A surface that mixes carboxylates with greasy side chains poses a chemical problem: covering the nonpolar parts risks stripping water from the charges beside them. The target here, a HigA family addiction module antitoxin from Bacteroidota, has such a site, with acidic and hydrophobic residues spread over helices and loops. The binder is a nanobody. All structures and outcomes below are computed, and none has been confirmed by experiment.

Target sequence: MKQLKLNLWIIIKEETMAKRDVFPDHPGIILKEEFLDQLNIKPGTLAAAIGVSRDRISEIVKGKREITPDTALRLAAFFDMSPDFWMNLQNHYDLVMAERKFSVKVVRAIKLRSRSIIRPQVEQRA

Starting nanobody: DVQLQESGGGLVQAGGSLRLSCAASGSTFYIVAMGWWRQAPGKEREFVARIFRSGRIELADSVKGRFTISIDSAENTLALQMNRLKPEDTAVYYCFAWSSGDYWGQGTQVTVSS

Here is the predicted structure of the unmutated complex.
Amino acid sequence: MKQLKLNLWIIIKEETMAKRDVFPDHPGIILKEEFLDQLNIKPGTLAAAIGVSRDRISEIVKGKREITPDTALRLAAFFDMSPDFWMNLQNHYDLVMAERKFSVKVVRAIKLRSRSIIRPQVEQRA
Amino acid sequence: DVQLQESGGGLVQAGGSLRLSCAASGSTFYIVAMGWWRQAPGKEREFVARIFRSGRIELADSVKGRFTISIDSAENTLALQMNRLKPEDTAVYYCFAWSSGDYWGQGTQVTVSS
């Protein structure tokens, strides 16, 4: 089994890794455009089938609500897919959005403090 | 599970064209997207192109205008038309399917000589 495939949406690379997925989809867009629209399923029909409120599904497909583990389990059962499919998609989206807003100065400061804390231990060959 | 088999790789002169094909079999589950990734010697595997079930297409900047991706849903066959090939396009090209899990082909070698 190919263990490395579990993190396809989060590219784990050495320092020279090339950028790959630069435009993550909101999980609700994937649900709407690649599942519901393609299968001709209305959001209300899905909500009833998986036992959640119409508002939950409506807000997800509009990009206003995240997919929680509870929703991921229900969607996975309905579409006969792993709940990891939905959770990985949500996690990748959240991380990319956070990175776009995260301060470069904060990252640099953390790296400098890390260097002064970790490097002396590594160089001492403890 | 989805099984993927690439074909169409080979040796071509710079400026030339190749058409890669990927046959999918054994699929009884929903495929959300299919695509192509490539790995050059000594480099990490990189994204080339993908097509979603909706027909939405995404291409890496390095291949826009030169590569075209398409899918024949009746035959479950993915194609990558590669035009104006450059030596930098030399790599092993992997077919990829995004479904319940991540599915990869074994790869096909594309070599572009100058």

Numbering runs sequentially along each chain rather than following an antibody scheme. Substitutions are always in the binder, and the residues they contact are the target's. The starting design begins as the best design so far.

If p.Tyr30Gln, p.Phe52Ile and p.Phe96Tyr were the only differences, would binding stay the same? Tyr30, in CDR1, hydrogen-bonds to the backbone of target Glu34 and rests against Glu34, Phe35 and Leu39. Phe52, in CDR2, also meets Glu34, while Phe96, in CDR3, makes no lasting contact. No, predicted binding falls sharply. The variant cannot be placed reliably, so its contacts are unknown, though losing aromatic surface around Glu34 may contribute.

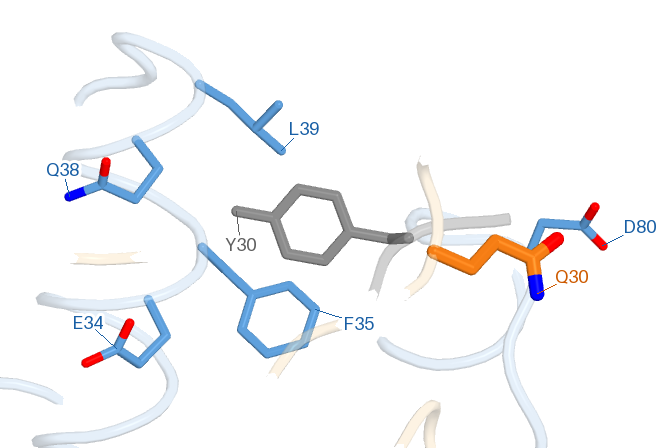
p.Tyr30Gln is overlaid on the earlier pose near target Glu34, Phe35 and Leu39, with the old side chain gray, the new one orange and target residues blue. Each close-up shows one of several predicted models, with close polar atoms joined by dashes; the text follows the consensus of the predictions, so the two can differ.

Would ordering p.Tyr30Arg with p.Val32Ile give a better binder? Alongside Tyr30 in CDR1, Val32 nestles against target Glu34, Phe35 and Phe85. No, it is predicted to be much worse. No dependable pose emerges. Isoleucine might crowd the space that valine fills, but the two effects cannot be separated.

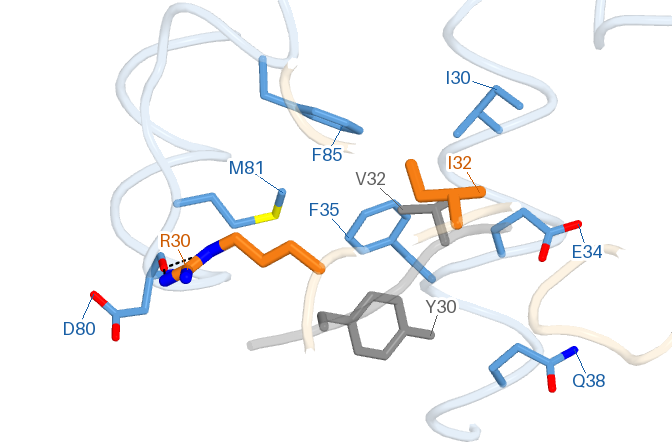
p.Val32Ile and p.Tyr30Arg are shown with target Glu34, Phe35, Asp80 and Phe85.

Would a variant with p.Tyr30Leu, p.Trp98Met and p.Ser99Trp outcompete the best design so far? Besides replacing Tyr30, it alters CDR3, where Trp98 lies against target Ile30, Phe85 and Leu89, and Ser99 grazes Met81 and Phe85. No, it is predicted to lose. Its placement is uncertain, but methionine may cover that hydrophobic patch less well than a broad indole ring.

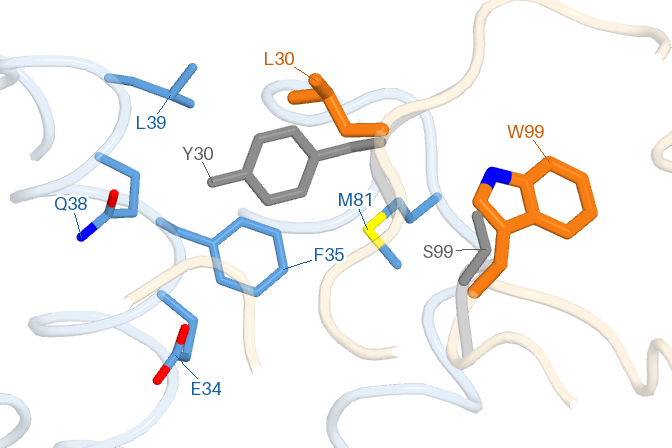
p.Tyr30Leu and p.Ser99Trp are overlaid on the earlier pose near target Phe35, Leu39 and Met81.

Do p.Tyr30Met, p.Ser100Asp and p.Asp102Asn together gain affinity? Tyr30 holds the Glu34 backbone, while in CDR3 Ser100 hydrogen-bonds to the backbone of target Ser82 and Asp102 touches Lys5. No, predicted affinity drops. There is no trustworthy pose to inspect, though an added carboxylate at 100 could be unwelcome near target Asp80.

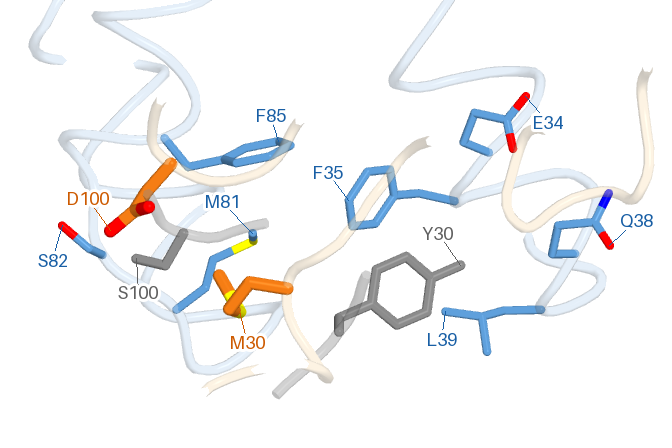
p.Tyr30Met and p.Ser100Asp are shown with target Glu34, Phe35, Met81 and Ser82.

Does combining p.Val32Trp, p.Ser54His and p.Trp98Arg damage binding? Val32 and Trp98 both contact target Phe85, and Ser54, in CDR2, hydrogen-bonds to Glu34 through both backbone and side chain. It does; predicted binding suffers badly. The binder finds no settled position. Plausibly, two small residues become too bulky, and a charge suits the hydrophobic patch poorly.

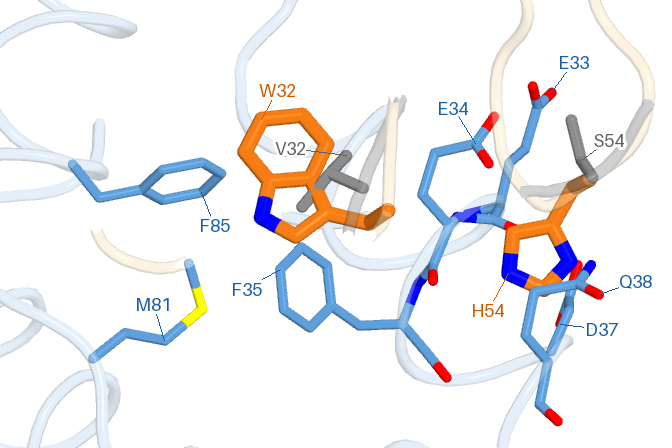
p.Val32Trp and p.Ser54His are overlaid on the earlier pose near target Glu34, Phe35 and Phe85.

Would binding hold steady with only p.Phe52Leu, p.Ser54Arg and p.Arg56Ser changed? All lie in CDR2, where Phe52 and Ser54 engage target Glu34 and Arg56 forms a salt bridge with Asp25. No, it is expected to fall steeply. The pose is unresolved, but serine cannot replace that salt bridge, and arginine may not reproduce the close hydrogen bonding of Ser54.

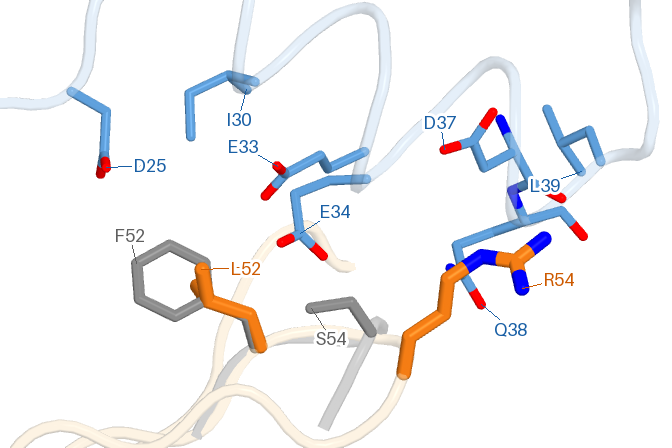
p.Ser54Arg and p.Phe52Leu are overlaid on the earlier pose near target Ile30, Glu33 and Glu34.

Is p.Arg53Tyr with p.Ser99Ala worth ordering as an improvement? Arg53, in CDR2, hydrogen-bonds through its backbone to target Glu34 and leans on Gln38, while Ser99 only brushes Met81 and Phe85. No, the prediction is a much worse binder. No reliable contacts explain this, although removing a positive charge near an acidic helix may matter.

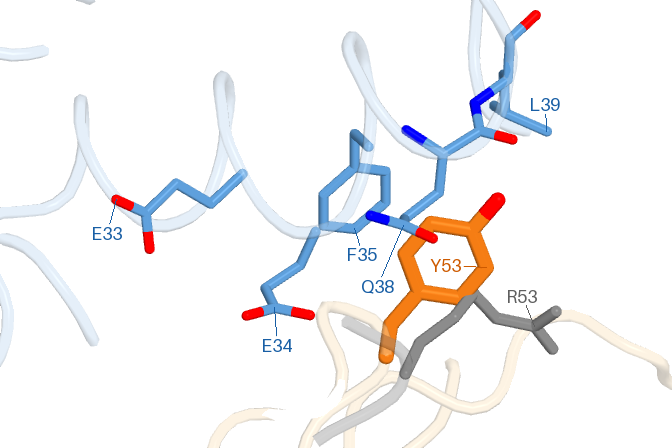
p.Arg53Tyr is overlaid on the earlier pose near target Glu33, Glu34 and Gln38.

Would the variant carrying p.Glu58Gln and p.Ser100Lys win a competition for the target? Glu58, in CDR2, sits near the like charge of target Asp25, and Ser100 bonds to the Ser82 backbone. Yes, it is predicted to win by a wide margin. Gln58 hydrogen-bonds to Asp25 and contacts Phe23, while Lys100 lies along Asp80 and forms a salt bridge with it. The pose shifts, bringing framework Trp37 against target Asp21 and framework Phe47 against Phe23, and Arg56 gains a salt bridge with Glu33. Relieving a repulsion and adding an attraction probably both help, though neither is tested alone. Both substitutions carry forward into the new best design so far.

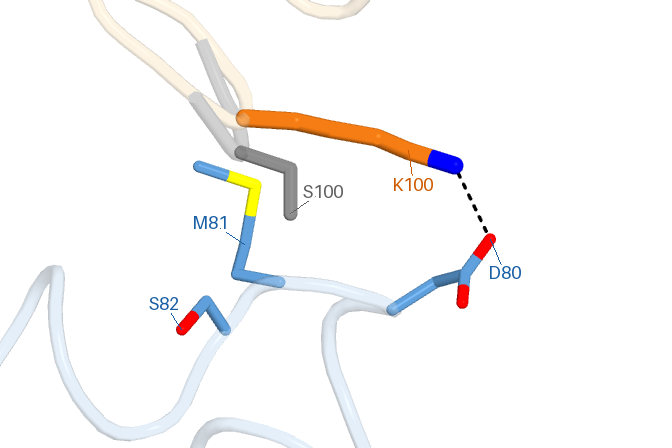
p.Ser100Lys is shown with target Asp80, Met81 and Ser82.

Is the set p.Tyr30Phe, p.Lys100Ser and p.Asp102Gln a gain in affinity? Tyr30 still bonds to the target's Glu34 backbone and touches Phe35 and Leu39, Lys100 pairs with Asp80, and Asp102 now has no regular partner. No, computed affinity is greatly reduced. Phe30 keeps only Phe35, Ser100 skims Met81, Ser82 and Phe85, and Gln102 reaches Leu8. The binder shifts, parting Phe47 and Gln58 from target Phe23, and Arg53 from Gln38. Losing the Asp80 salt bridge is a likely contributor.

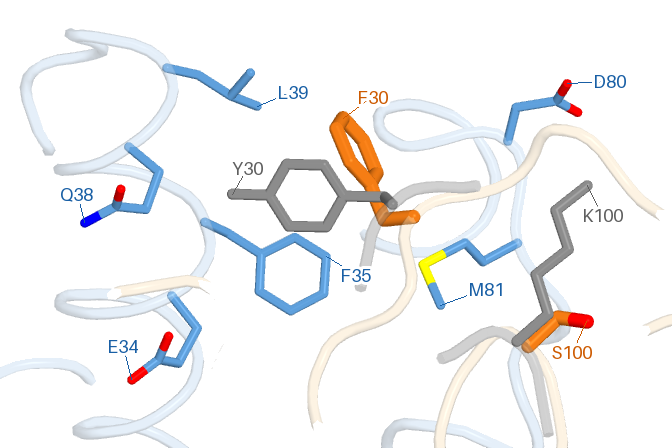
p.Tyr30Phe and p.Lys100Ser are shown with target Glu34, Phe35 and Asp80.

Do p.Tyr30Arg, p.Ile57Lys and p.Ser99Gly harm binding? Tyr30 contacts target Glu34, Phe35 and Leu39, Ile57 in CDR2 has no consistent contact, and Ser99 lightly touches Met81 and Phe85. They don't; predicted binding improves. Arg30 forms a salt bridge with Asp80, Lys57 remains without a partner, and Gly99 still just brushes the target. Lys100 adds contact with Met81. Arg53 bonds to the Glu34 backbone but leaves Gln38, and Arg56 loses a salt bridge with Glu34. Since p.Tyr30Arg fared badly alongside p.Val32Ile, its value may depend on keeping valine or on the shifted pose. All three substitutions join the best design so far.

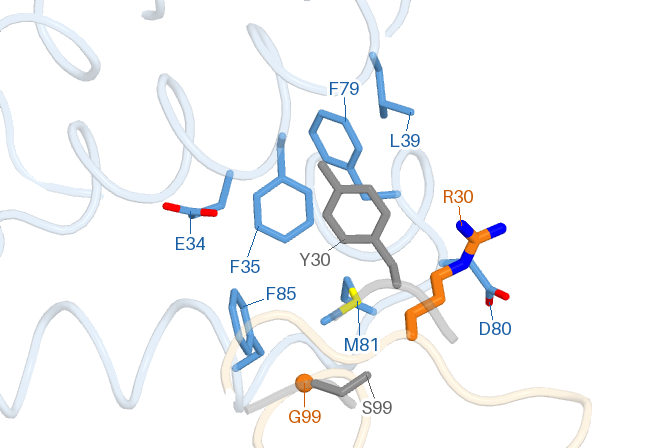
p.Tyr30Arg and p.Ser99Gly are shown with target Phe35, Asp80, Met81 and Phe85.

If only p.Ser54Lys and p.Leu59Trp were added, would binding be unchanged? Ser54 hydrogen-bonds to target Glu34, and Leu59, also in CDR2, grazes Phe23. No, the model predicts a large decrease. It offers no convincing pose, but positive charge may be a poor substitute for a small hydroxyl here, and tryptophan could add unwanted bulk.

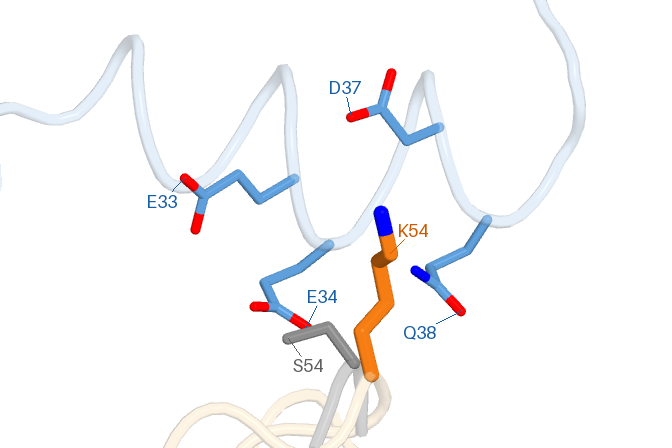
p.Ser54Lys is overlaid on the earlier pose near target Glu33, Glu34 and Gln38.

Would ordering p.Arg50Lys, p.Arg53Leu and p.Arg56Val yield something better? In CDR2, Arg50 forms a salt bridge with target Asp21, Arg53 bonds to the Glu34 backbone, and Arg56 pairs with Asp25 and Glu33. No, it is expected to bind far less well. Its position is undetermined, but leucine and valine offer carboxylates neither charge nor side-chain hydrogen bonds.

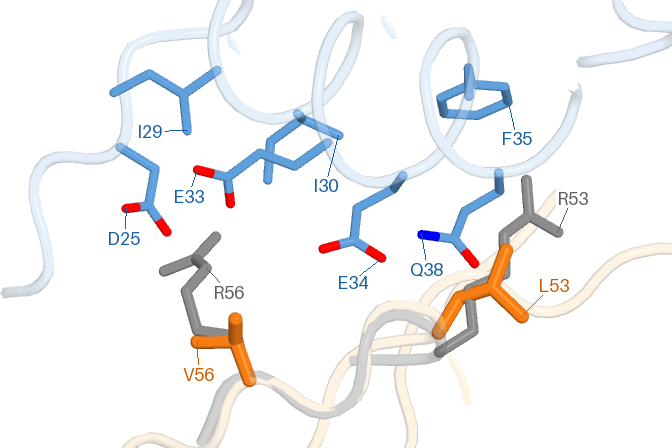
p.Arg53Leu and p.Arg56Val are overlaid on the earlier pose near target Asp25, Glu33 and Glu34.

Could p.Arg30His, p.Arg50Tyr and p.Ser54Arg together outcompete the best design so far? Arg30 pairs with target Asp80, Arg50 with Asp21, and Ser54 bonds to Glu34. No, the variant is predicted to lose heavily. It adopts a different pose, with His30 lacking a stable contact, Tyr50 against Leu89, and Arg54 touching Gln38 and forming a salt bridge with Glu34. That new pairing apparently cannot make up for those lost at Asp21 and Asp80.

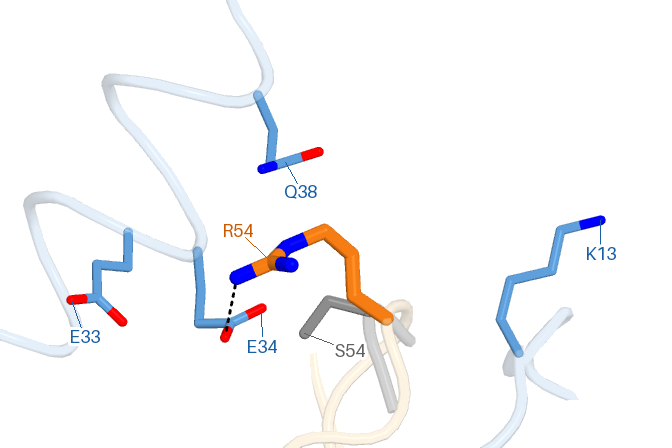
p.Ser54Arg is shown near target Glu33, Glu34 and Gln38, with the old binder overlaid on the new pose.

Does pairing p.Arg30Phe with p.Lys100Asp raise affinity? Both original residues form salt bridges with target Asp80, and Lys100 also touches Met81. No, modelled affinity falls a long way. Phe30 settles against Phe35 and Met81, and Asp100 against Met81. As the pose moves, Arg53 regains Gln38 and Arg56 regains Glu34, but the framework contacts with Asp21 and Phe23 disappear. Nonpolar contact seems not to compensate for leaving Asp80 unpaired with another acid nearby.

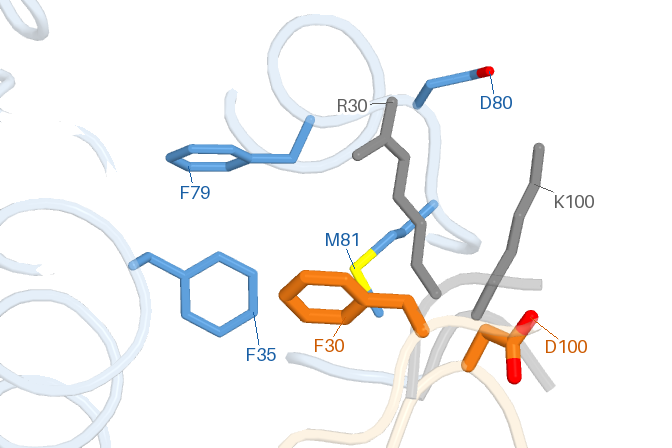
p.Arg30Phe and p.Lys100Asp are shown with target Phe35, Asp80 and Met81.

Is binding hurt by p.Arg53Leu with p.Lys100Leu? Arg53 bonds to the target's Glu34 backbone, and Lys100 engages Asp80 and Met81. It is; predicted binding suffers severely. No credible pose results. Leucine can mimic the hydrocarbon stems of these residues but not their charged tips, which probably matter here.

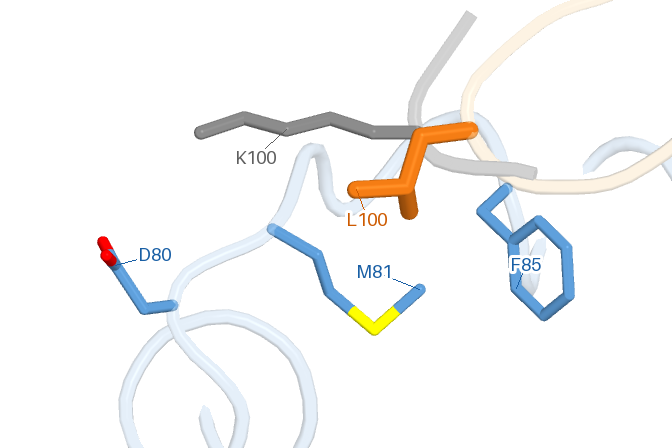
p.Lys100Leu is shown with target Asp80, Met81 and Phe85.

With p.Arg56Glu and p.Gly99Ala as the sole changes, would binding stay level? Arg56 bridges target Asp25 and Glu33, while Gly99 makes glancing contact with Met81 and Phe85. No, a steep decline is predicted. The complex is too uncertain to read, but charge reversal would likely turn attraction into repulsion. Alanine's share is unknown.

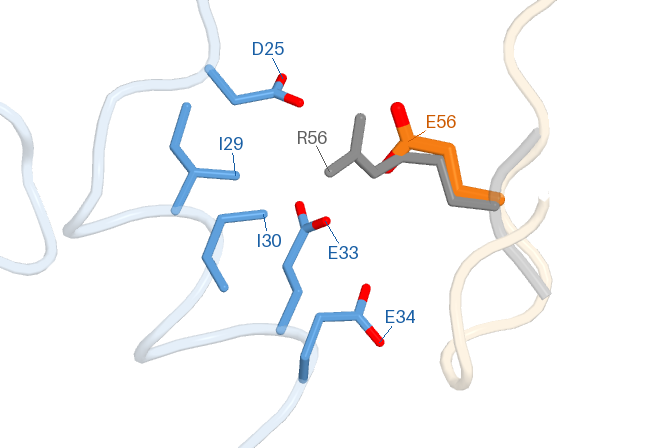
p.Arg56Glu is overlaid on the earlier pose near target Asp25 and Glu33.

Would an order for p.Ser54Glu with p.Leu59Ile deliver a better binder? Ser54 hydrogen-bonds to target Glu34, and Leu59 just reaches Phe23. No, the predicted binder is far worse. It has no well-defined pose, though glutamate would plausibly be repelled by Glu33 and Glu34.

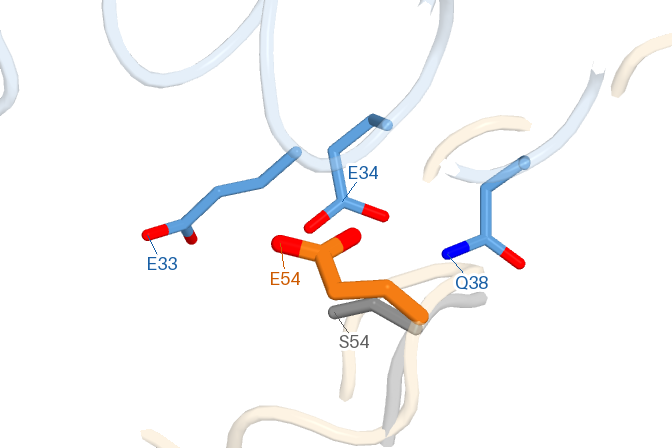
p.Ser54Glu is overlaid on the earlier pose near target Glu33, Glu34 and Gln38.

The best design overall carries p.Tyr30Arg, p.Ile57Lys, p.Glu58Gln, p.Ser99Gly and p.Ser100Lys. It is predicted to bind far better than the starting nanobody, with moderate confidence in the modelled interface.

Final sequence: DVQLQESGGGLVQAGGSLRLSCAASGSTFRIVAMGWWRQAPGKEREFVARIFRSGRKQLADSVKGRFTISIDSAENTLALQMNRLKPEDTAVYYCFAWGKGDYWGQGTQVTVSS

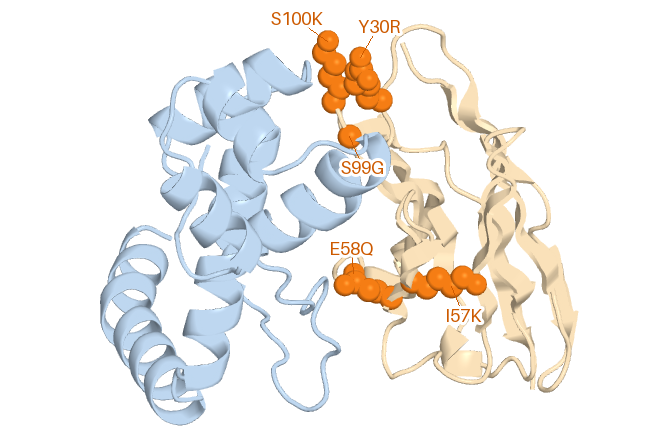
The final complex shows the target in pale blue and the binder in pale orange, with side chains that differ from the start as orange spheres.

The predictions favor a binder that gives the target's carboxylates well-placed partners. Binder Arg30 and Lys100 meet target Asp80, Arg50 meets Asp21, and Arg56 spans Asp25 and Glu33, with neutral Gln58 also bonding to Asp25. Target Glu34 takes hydrogen bonds from binder Arg53 and Ser54. A small polar side chain appears best at 54, since every variant with a larger one loses, even when it is positive.

The nonpolar contacts favor keeping binder Val32 against target Phe35 and Phe85, Trp98 against Phe85 and Leu89, Phe52 against Ile30 and Glu34, and Phe47 against Phe23. The predictions argue against acids at binder positions 54, 56, 58 and 100, extra bulk at 32 or 99, and trading salt bridges for hydrophobic side chains. Because every variant combines substitutions, each of these preferences remains an inference.